Designing an antibody Fv against an ArsR family regulator

The target is an ArsR family transcriptional regulator from Halobacteria.

Target sequence: MSDAGRFDQVLEGLADPYRRQLLLALIEHNPQDDDDPDPLNIHPEGDDAHSKLNIYMGHLPKLDKMGIIEWDEDEDEIIKGPDWEEFEPLLRLIAEHKDELPKEWFEETDTD

Starting heavy and light chains, each numbered sequentially: VH: DVQLQESGPSLVKPSQTLSLTCSVTGDSVTSNSWSWIRKFPGNRLEYMGYVDVNGNALYNPSLKSRISITRDTSKNQYYLDLNSVTTEDTATYYCANRKGKYWGQGTLVTVSA VL: DIVLTQSPATLSVTPGNSVSLSCRASQSVYFFLHWYQQKSHESPRLLIKFADRLVSGIPSRFSGSGSGTDFTLSINSVETEDFGMYFCQQDLQWPLTFGGGTKLEIK

The two are predicted to dock like this:
């Protein structure tokens, strides 16, 4: 895959407010890439079917398939995936400057 | 090793409030979502409600405004209050985490005059 | 509320034989379906989550299948410790609901 196509894949992974929030939460939960990662629990609170379908049938399978995360379905937890390094530079840049960015970029809207 | 233990009265009179405590050991009450589930005579299970990691509760509409689930982080406990009970509330009450991995032993509560 | 209908209500089996238990939902729950075992005088025990994911520590003779509205719990070569009640539970939408149970008993 060309370098431009690889960047398009990075942007695709980030082209959703929920996925942005989740991946930034994963960085904050694991600020260092060490040998003892701390898994992030998935808790779709409120038990709303629409949100759960989007998360479990769309977002988590997509991020897992892309290699961004590794999803432990048994424990309902995530850690950084095998291809995390391809996404990490942009994610860390965003995390370092999040307070400088429009808040709405990280909020879910009624767009579905 | 996470363990849950229900405690409270085994007999409650109609119209009174049923109050149960779940003591959590081996995990913080703020690290999980915690549920109350009951089993009626005849093996019917009902998911009554839970309190989430942020302390927000969700209740089964069948219980309307009779139910309250709260927690106390300093005691590492969470609670069930069920108001205005009738004999139809006779059941074995279980505390459990929301995902169903950990369960208490259950406590039989009989509602009788 | 999503109604879960389990069949049969009672299933008699000789140890060593295999069985399948059915759970049918009144509407699609996709893969948000869990299976519990409850033996006499015990609390429920989670066996299978998300239709087909075996819980850590549960014997491999247990397996789950299905999606949408039709789900099956299979026990390959039933052992004497497996007798008891089995419940399915949907986890798609509130209120979460359980099936009426299947009693697995010795033939």
């Amino acid at each position: 895959m060309s370098d431009a196509g690889r960047f398009d894949q990075v942007l695709e992974g980030l082209a959703d407010p929920y996925r942005r929030q989740l991946l930034l939460a994963l960085i904050e939960h694991n600020p260092q890439d060490d040998d003892d990662p701390d898994p992030l629990n998935i808790h779709p609170e409120g038990d709303d079917a629409h949100s759960k379908l989007n998360i479990y049938m769309g977002h988590l399978p997509k991020l897992d398939k892309m290699g961004i995360i590794e999803w432990d379905e048994d424990e309902d937890e995530i850690i950084k995936g095998p291809d995390w390094e391809e996404f990490e530079p942009l994610l860390r840049l965003i995390a370092e400057h999040k307070d400088e960015l429009p808040k709405e970029w990280f909020e879910e809207t009624d767009t579905d | 090793d996470v363990q849950l233990q229900e405690s409270g009265p085994s007999l409650v009179k109609p119209s009174q409030t049923l109050s149960l405590t779940c003591s959590v050991t081996g995990d913080s009450v703020t690290s999980n979502s915690w549920s109350w589930i009951r089993k009626f005579p005849g093996n019917r299970l009902e998911y009554m409600g839970y309190v989430d990691v942020n302390g927000n509760a969700l209740y089964n509409p069948s219980l309307k405004s009779r139910i309250s689930i709260t927690r106390d982080t300093s005691k590492n406990q969470y609670y069930l209050d069920l108001n205005s009970v009738t004999t139809e509330d006779t059941a074995t009450y279980y505390c459990a985490n929301r995902k169903g991995k950990y369960w208490g032993q259950g406590t039989l509560v009989t509602v009788s005059a | 509320d999503i109604v879960l209908t389990q069949s049969p209500a009672t299933l008699s089996v000789t140890p060593g034989n295999s069985v399948s238990l059915s759970c049918r939902a009144s509407q699609s729950v996709y893969f948000f379906l869990h299976w519990y075992q409850q033996k006499s005088h015990e609390s429920p025990r989670l066996l299978i989550k998300f239709a087909d994911r075996l819980v850590s520590g549960i014997p491999s003779r247990f397996s789950g299948s299905g999606s949408g509205t039709d789900f099956t719990l299979s026990i390959n070569s039933v052992e004497t410790e497996d007798f008891g009640m089995y419940f399915c539970q949907q986890d798609l939408q509130w209120p979460l609901t359980f099936g009426g149970g299947t009693k697995l008993e010795i033939k």

All structures and outcomes here are computed from predicted interfaces, and none is measured.

Round 1. The starting design, our first incumbent, receives heavy Y50→Q / light F32→V / light L92→Y. Heavy Y50 in CDR-H2 hydrogen-bonds to target D47, light F32 in CDR-L1 packs against target K52 and Y56, and light L92 in CDR-L3 rests on target A49 and L53. Honestly, the mutant looks like a large step backward in the prediction. It has no reliable pose, so we cannot apportion blame.

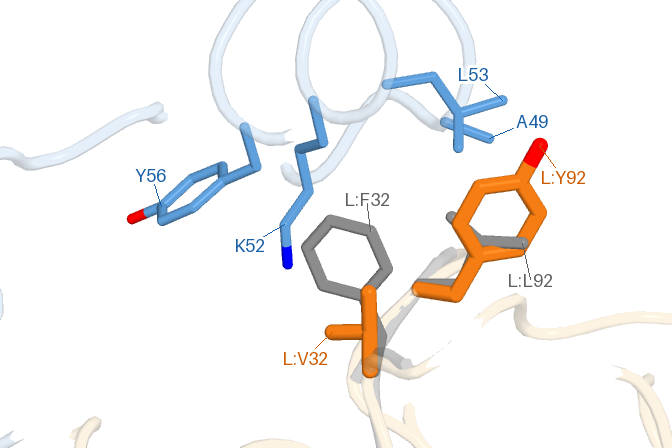
Light L92→Y / light F32→V near target A49, K52, L53 and Y56, with old side chains gray, new ones orange and target residues blue. The close-ups each come from a single predicted structure, whose polar contacts are dashed; a bond that most other predictions lack is treated as absent in the text.

Round 2. Heavy Y50→P / light L92→F again replaces the partners of target D47 and of target A49 and L53. With these mutations, the modelled complex seems more loosely bound. The pose is uncertain, but proline cannot supply tyrosine's hydrogen bond and may distort the backbone.

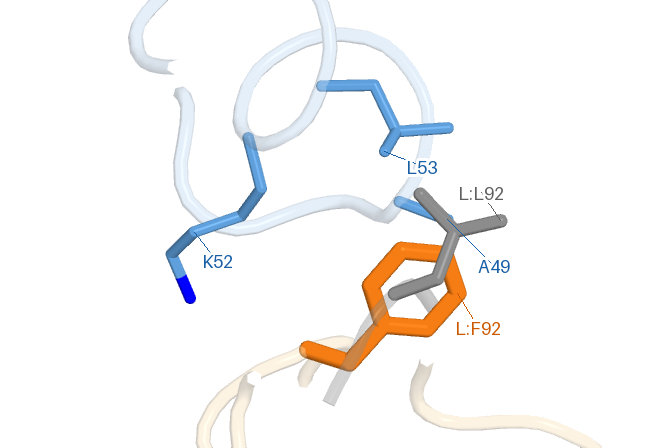
Light L92→F near target A49, K52 and L53.

Round 3. Heavy Y50→G / light F32→S / light L92→I revisits the residues facing target D47, K52, Y56, A49 and L53. For this combination, the model expects binding to fall steeply. No dependable pose emerges. Removing both aromatic rings plausibly leaves too little surface to pack.

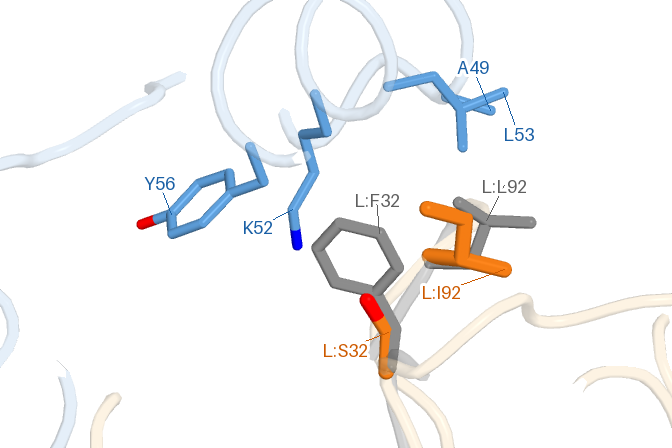
Light L92→I / light F32→S near target A49, K52, L53 and Y56.

Round 4. Heavy T30→R / light F32→L pairs a CDR-H1 position lacking steady contact with the ring on target K52 and Y56. The prediction looks like an improvement, and this becomes the incumbent. Light L32 keeps the Y56 packing, while heavy R30 only grazes target P37. Nearby, heavy S28 gains a hydrogen bond to target D35, and heavy S31 to the backbone of target D34. Positive charge may draw CDR-H1 toward this acidic loop, though neither mutation is tested alone.

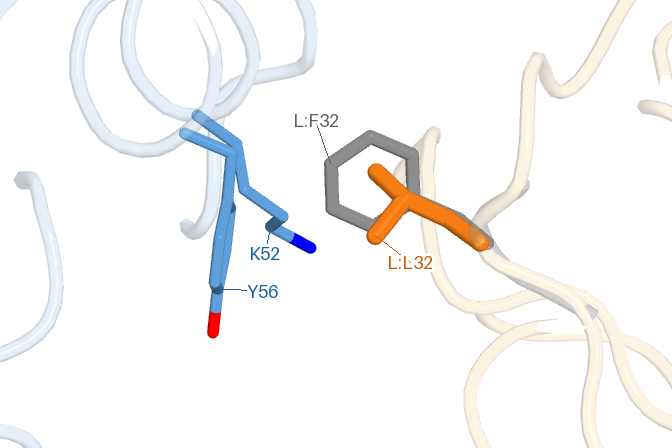
Light F32→L near target K52 and Y56.

Round 5. Light L92→D replaces a leucine that packs on target A49 and L53 and hydrogen-bonds through its backbone to target K52. With this mutation, the predicted complex seems far more loosely bound. The model cannot place it with confidence. A carboxylate is costly to bury, which probably makes it a poor partner for this nonpolar patch.

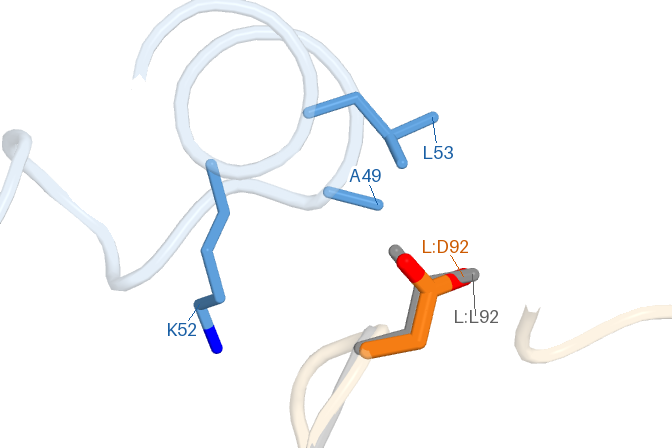
Light L92→D near target A49, K52 and L53.

Round 6. Next comes heavy S28→H / heavy R30→V / heavy V53→W. Heavy S28 lies against target D34 and D35, hydrogen-bonding to the latter. Heavy R30 brushes target P37, and heavy V53 in CDR-H2 brushes P37 and target N41. The model expects binding to fall sharply, and offers no trustworthy pose. Crowding by larger rings and loss of positive charge are both possible causes.

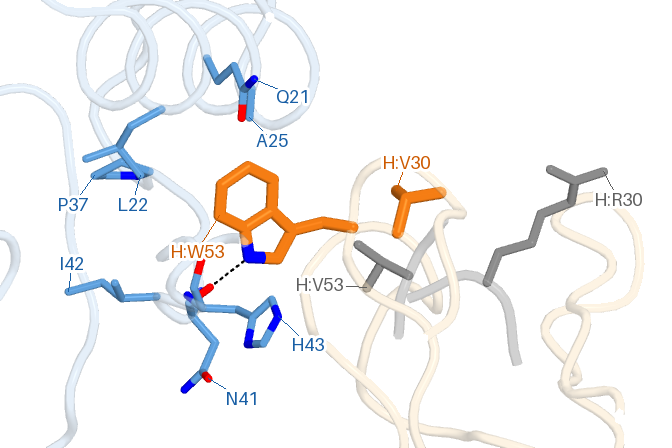
Heavy V53→W / heavy R30→V near target residues including P37, N41, I42 and H43.

Round 7. Heavy V53→L / heavy L58→E alters the light touch on target P37 and N41 and a CDR-H2 leucine packed on target G46 and D47. Honestly, the modelled mutant looks like a long step backward. Its pose is unresolved, but a glutamate beside D47 would likely be repelled.

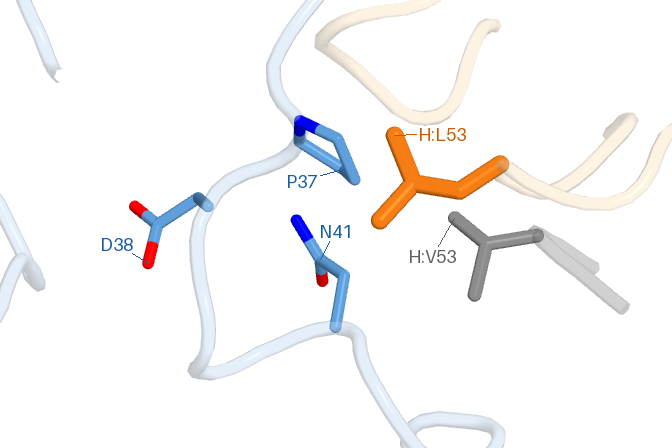
Heavy V53→L near target P37, D38 and N41.

Round 8. Now consider heavy S31→L / heavy V53→L / heavy K99→Y. Heavy S31 hydrogen-bonds with target D34 and N41, heavy V53 skims target P37 and N41, and heavy K99 in CDR-H3 forms a salt bridge with target D76. With these mutations, the computed complex seems much more loosely bound. There is no firm pose to inspect. Giving up the serine hydroxyl and the lysine charge probably suits this acidic surface badly.

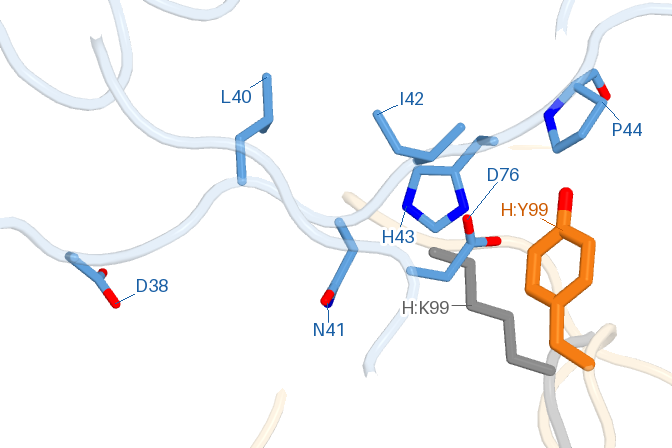
Heavy K99→Y near target residues including L40, N41, H43 and D76.

Round 9. Heavy G26→A / heavy L58→V changes a CDR-H1 glycine just reaching target D34 and the leucine on target G46 and D47. For this pair, the model expects binding to fall. Heavy A26 remains marginal, while heavy V58 loses steady contact. Valine is probably too short to reach the target's loop.

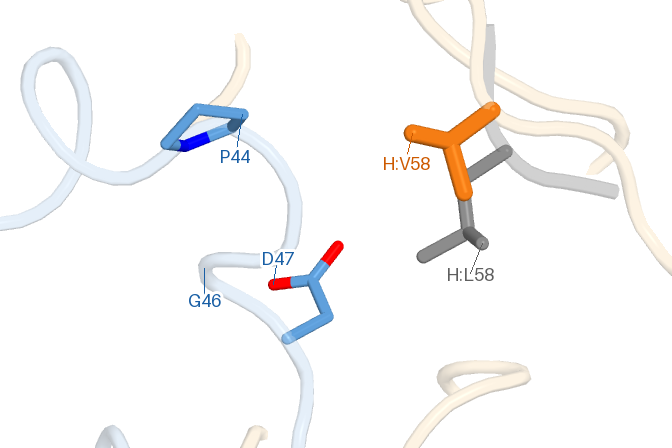
Heavy L58→V near target P44, G46 and D47.

Round 10. Light Y30→W / light L92→D changes a CDR-L1 tyrosine on target L53 and M57 and the leucine on target A49 and L53. The predicted mutant looks like a major step backward, and has no settled pose. Since the aspartate alone does comparable damage, we learn little about the tryptophan.

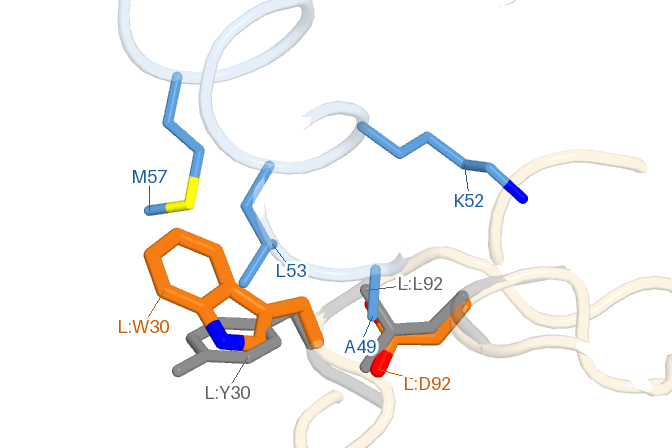
Light L92→D / light Y30→W near target A49, K52, L53 and M57.

Round 11. In light R53→N / light W94→K, the CDR-L2 arginine is only loosely touching target E73 and D74, and the CDR-L3 tryptophan packs against target D47. With both replaced, the modelled complex seems far more loosely bound. The pose is unreliable. Lysine might seem a natural partner for D47, but it may be unable to replace the broad packing surface of the indole.

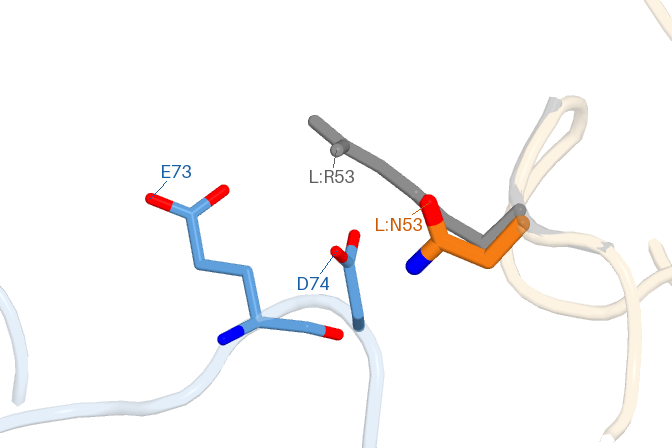
Light R53→N near target E73 and D74.

Round 12. The mutations are heavy S33→T / light Y30→M / light R53→Y. Heavy S33 in CDR-H1 grazes target N41 and H43, light Y30 packs on target L53 and M57, and light R53 grazes target E73 and D74. The model expects binding to fall. Heavy T33 now packs on H43, and light Y53 packs on E73 and D74 and hydrogen-bonds to E73. However, light M30 loses M57, and heavy S28 loses its hydrogen bond to target D35. These losses may outweigh the gains.

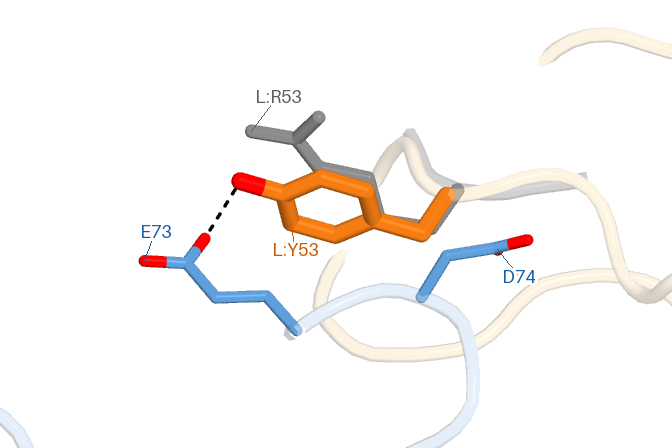
Light R53→Y near target E73 and D74.

Round 13. Heavy Y50→L changes only the tyrosine that packs against and hydrogen-bonds to target D47. Honestly, this looks like a large step backward in the model. The leucine packs on target E45 instead, and heavy R98 in CDR-H3 shifts its salt bridge from D47 to E45. Heavy S31 loses target D34, and light Y30 loses target M57. The tyrosine probably holds D47 in place, keeping the wider interface aligned.

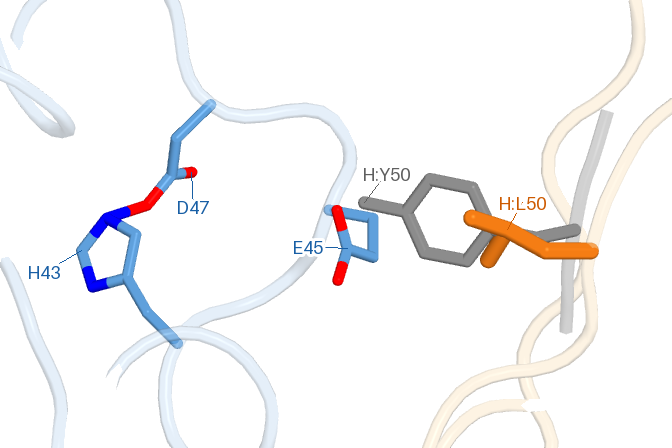
Heavy Y50→L near target H43, E45 and D47.

Round 14. Heavy S28→G / heavy Y50→F / light L92→I changes the hydrogen-bond partners of target D35 and D47, along with the leucine on target A49 and L53. The predicted complex seems more loosely bound. Light I92 keeps the packing but not the backbone bond to target K52, and heavy G28 scarcely reaches target D34. Heavy F50 has no steady contact, and heavy R98 again loses D47. This suggests that the tyrosine's hydroxyl matters, although the other mutations may contribute.

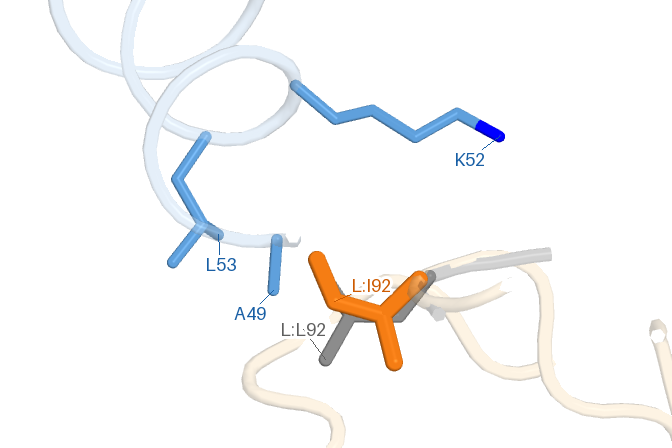
Light L92→I near target A49, K52 and L53.

Round 15. Light F50→R replaces a CDR-L2 ring packed on target Y56 and D76. For this mutation, the model expects binding to rise, and it becomes the incumbent. The arginine still packs on Y56, and adds a salt bridge to D76 and a hydrogen bond to the backbone of target E73. Heavy N32 gains a hydrogen bond to target N41, while heavy S31 loses target D34 and light Y30 loses target M57. Arginine likely suits a site where an aromatic ring adjoins acids, because it can both pack and pair charges.

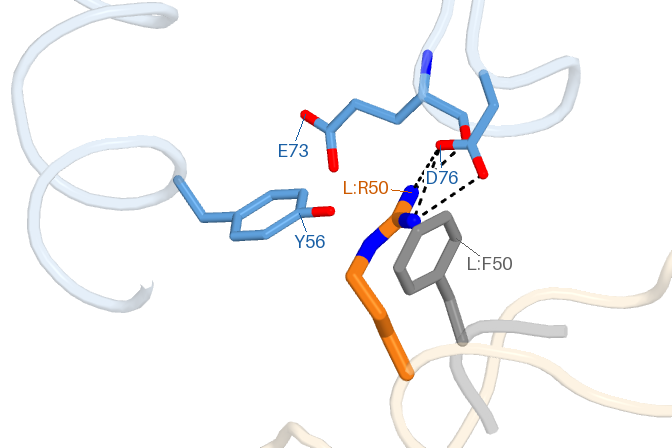
Light F50→R near target Y56, E73 and D76.

Round 16. We turn to heavy S33→I / heavy K99→R / light K49→R. Heavy S33 grazes target N41 and H43. In this incumbent, heavy K99 packs on H43 and hydrogen-bonds to the backbone of target L40. Light K49, in the framework, bonds to the backbone of target D74 and forms a salt bridge with target D76. The modelled mutant looks like an improvement and takes over as incumbent. Heavy I33 packs on N41 and H43, while heavy R99 packs on L40, hydrogen-bonds to target Y56 and pairs with D76. Light R49 keeps D76 but loses D74, and heavy R98 gains a hydrogen bond to H43. Fuller packing and arginine's reach probably help, but the credit cannot be divided.

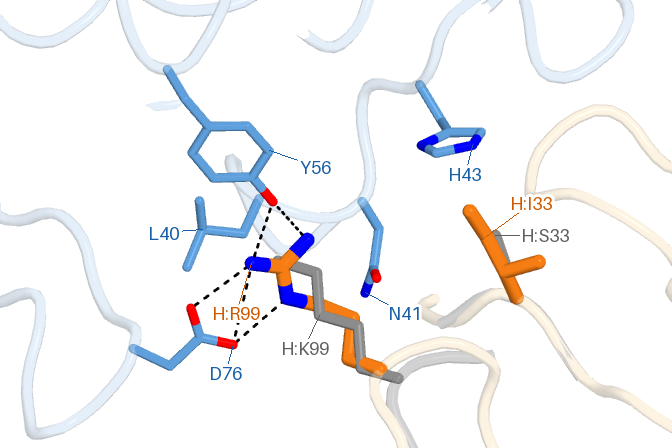
Heavy K99→R / heavy S33→I near target L40, N41, H43, Y56 and D76.

Round 17. Heavy R98→H / light R53→N replaces two arginines. Heavy R98 packs on and hydrogen-bonds to target H43, pairs with target D47 and lies near the like charge of target K52. Light R53 now forms salt bridges with target E73 and D74. With these mutations, the predicted complex seems about as tightly bound, so the incumbent stays. Heavy H98 retains only the H43 packing, and light N53 hardly reaches its acids. Relief of repulsion from K52 may offset the lost bridges, but the contacts do not fully explain the tie.

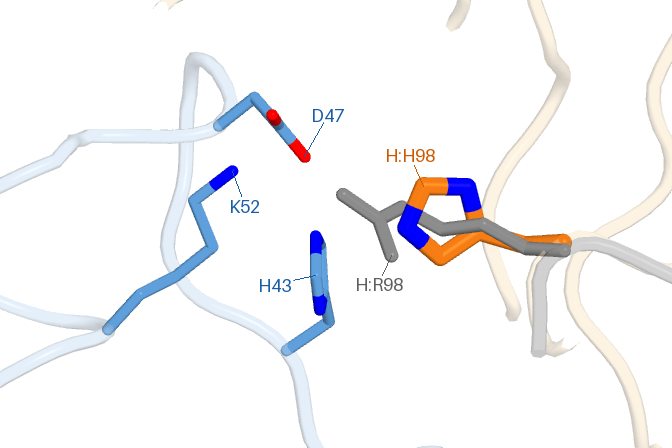
Heavy R98→H near target H43, D47 and K52.

The best design is that of round 16, carrying heavy T30→R / heavy S33→I / heavy K99→R / light F32→L / light K49→R / light F50→R. It has a confidently modelled interface and is predicted to bind far better than the start.

Final sequences: VH: DVQLQESGPSLVKPSQTLSLTCSVTGDSVRSNIWSWIRKFPGNRLEYMGYVDVNGNALYNPSLKSRISITRDTSKNQYYLDLNSVTTEDTATYYCANRRGKYWGQGTLVTVSA VL: DIVLTQSPATLSVTPGNSVSLSCRASQSVYFLLHWYQQKSHESPRLLIRRADRLVSGIPSRFSGSGSGTDFTLSINSVETEDFGMYFCQQDLQWPLTFGGGTKLEIK

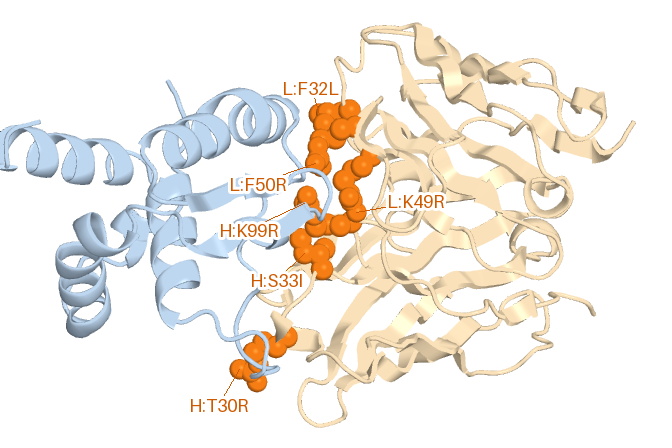
The final complex, with the target pale blue, the binder pale orange and side chains that differ from the start as orange spheres.

The predictions favor positive charge around target D76, supplied by arginine at light 50 and, with less separable evidence, at light 49 and heavy 99. Around target D47 they favor tyrosine at heavy 50, supported by heavy L58 and light W94. The target helix bearing A49, L53, Y56 and M57 suits nonpolar packing from light Y30, F31, L32 and L92, with light D91 pairing with target K52. Toward target D34 and D35, the preferred designs keep small hydrogen-bonding serines at heavy 28 and 31, while heavy I33 covers target N41 and H43.

The predictions disfavor replacing heavy Y50 or putting an acid at light 92, and, less certainly, shortening or acidifying heavy 58. Not every salt bridge appears essential, since heavy R98 and light R53 can be replaced together with little predicted change.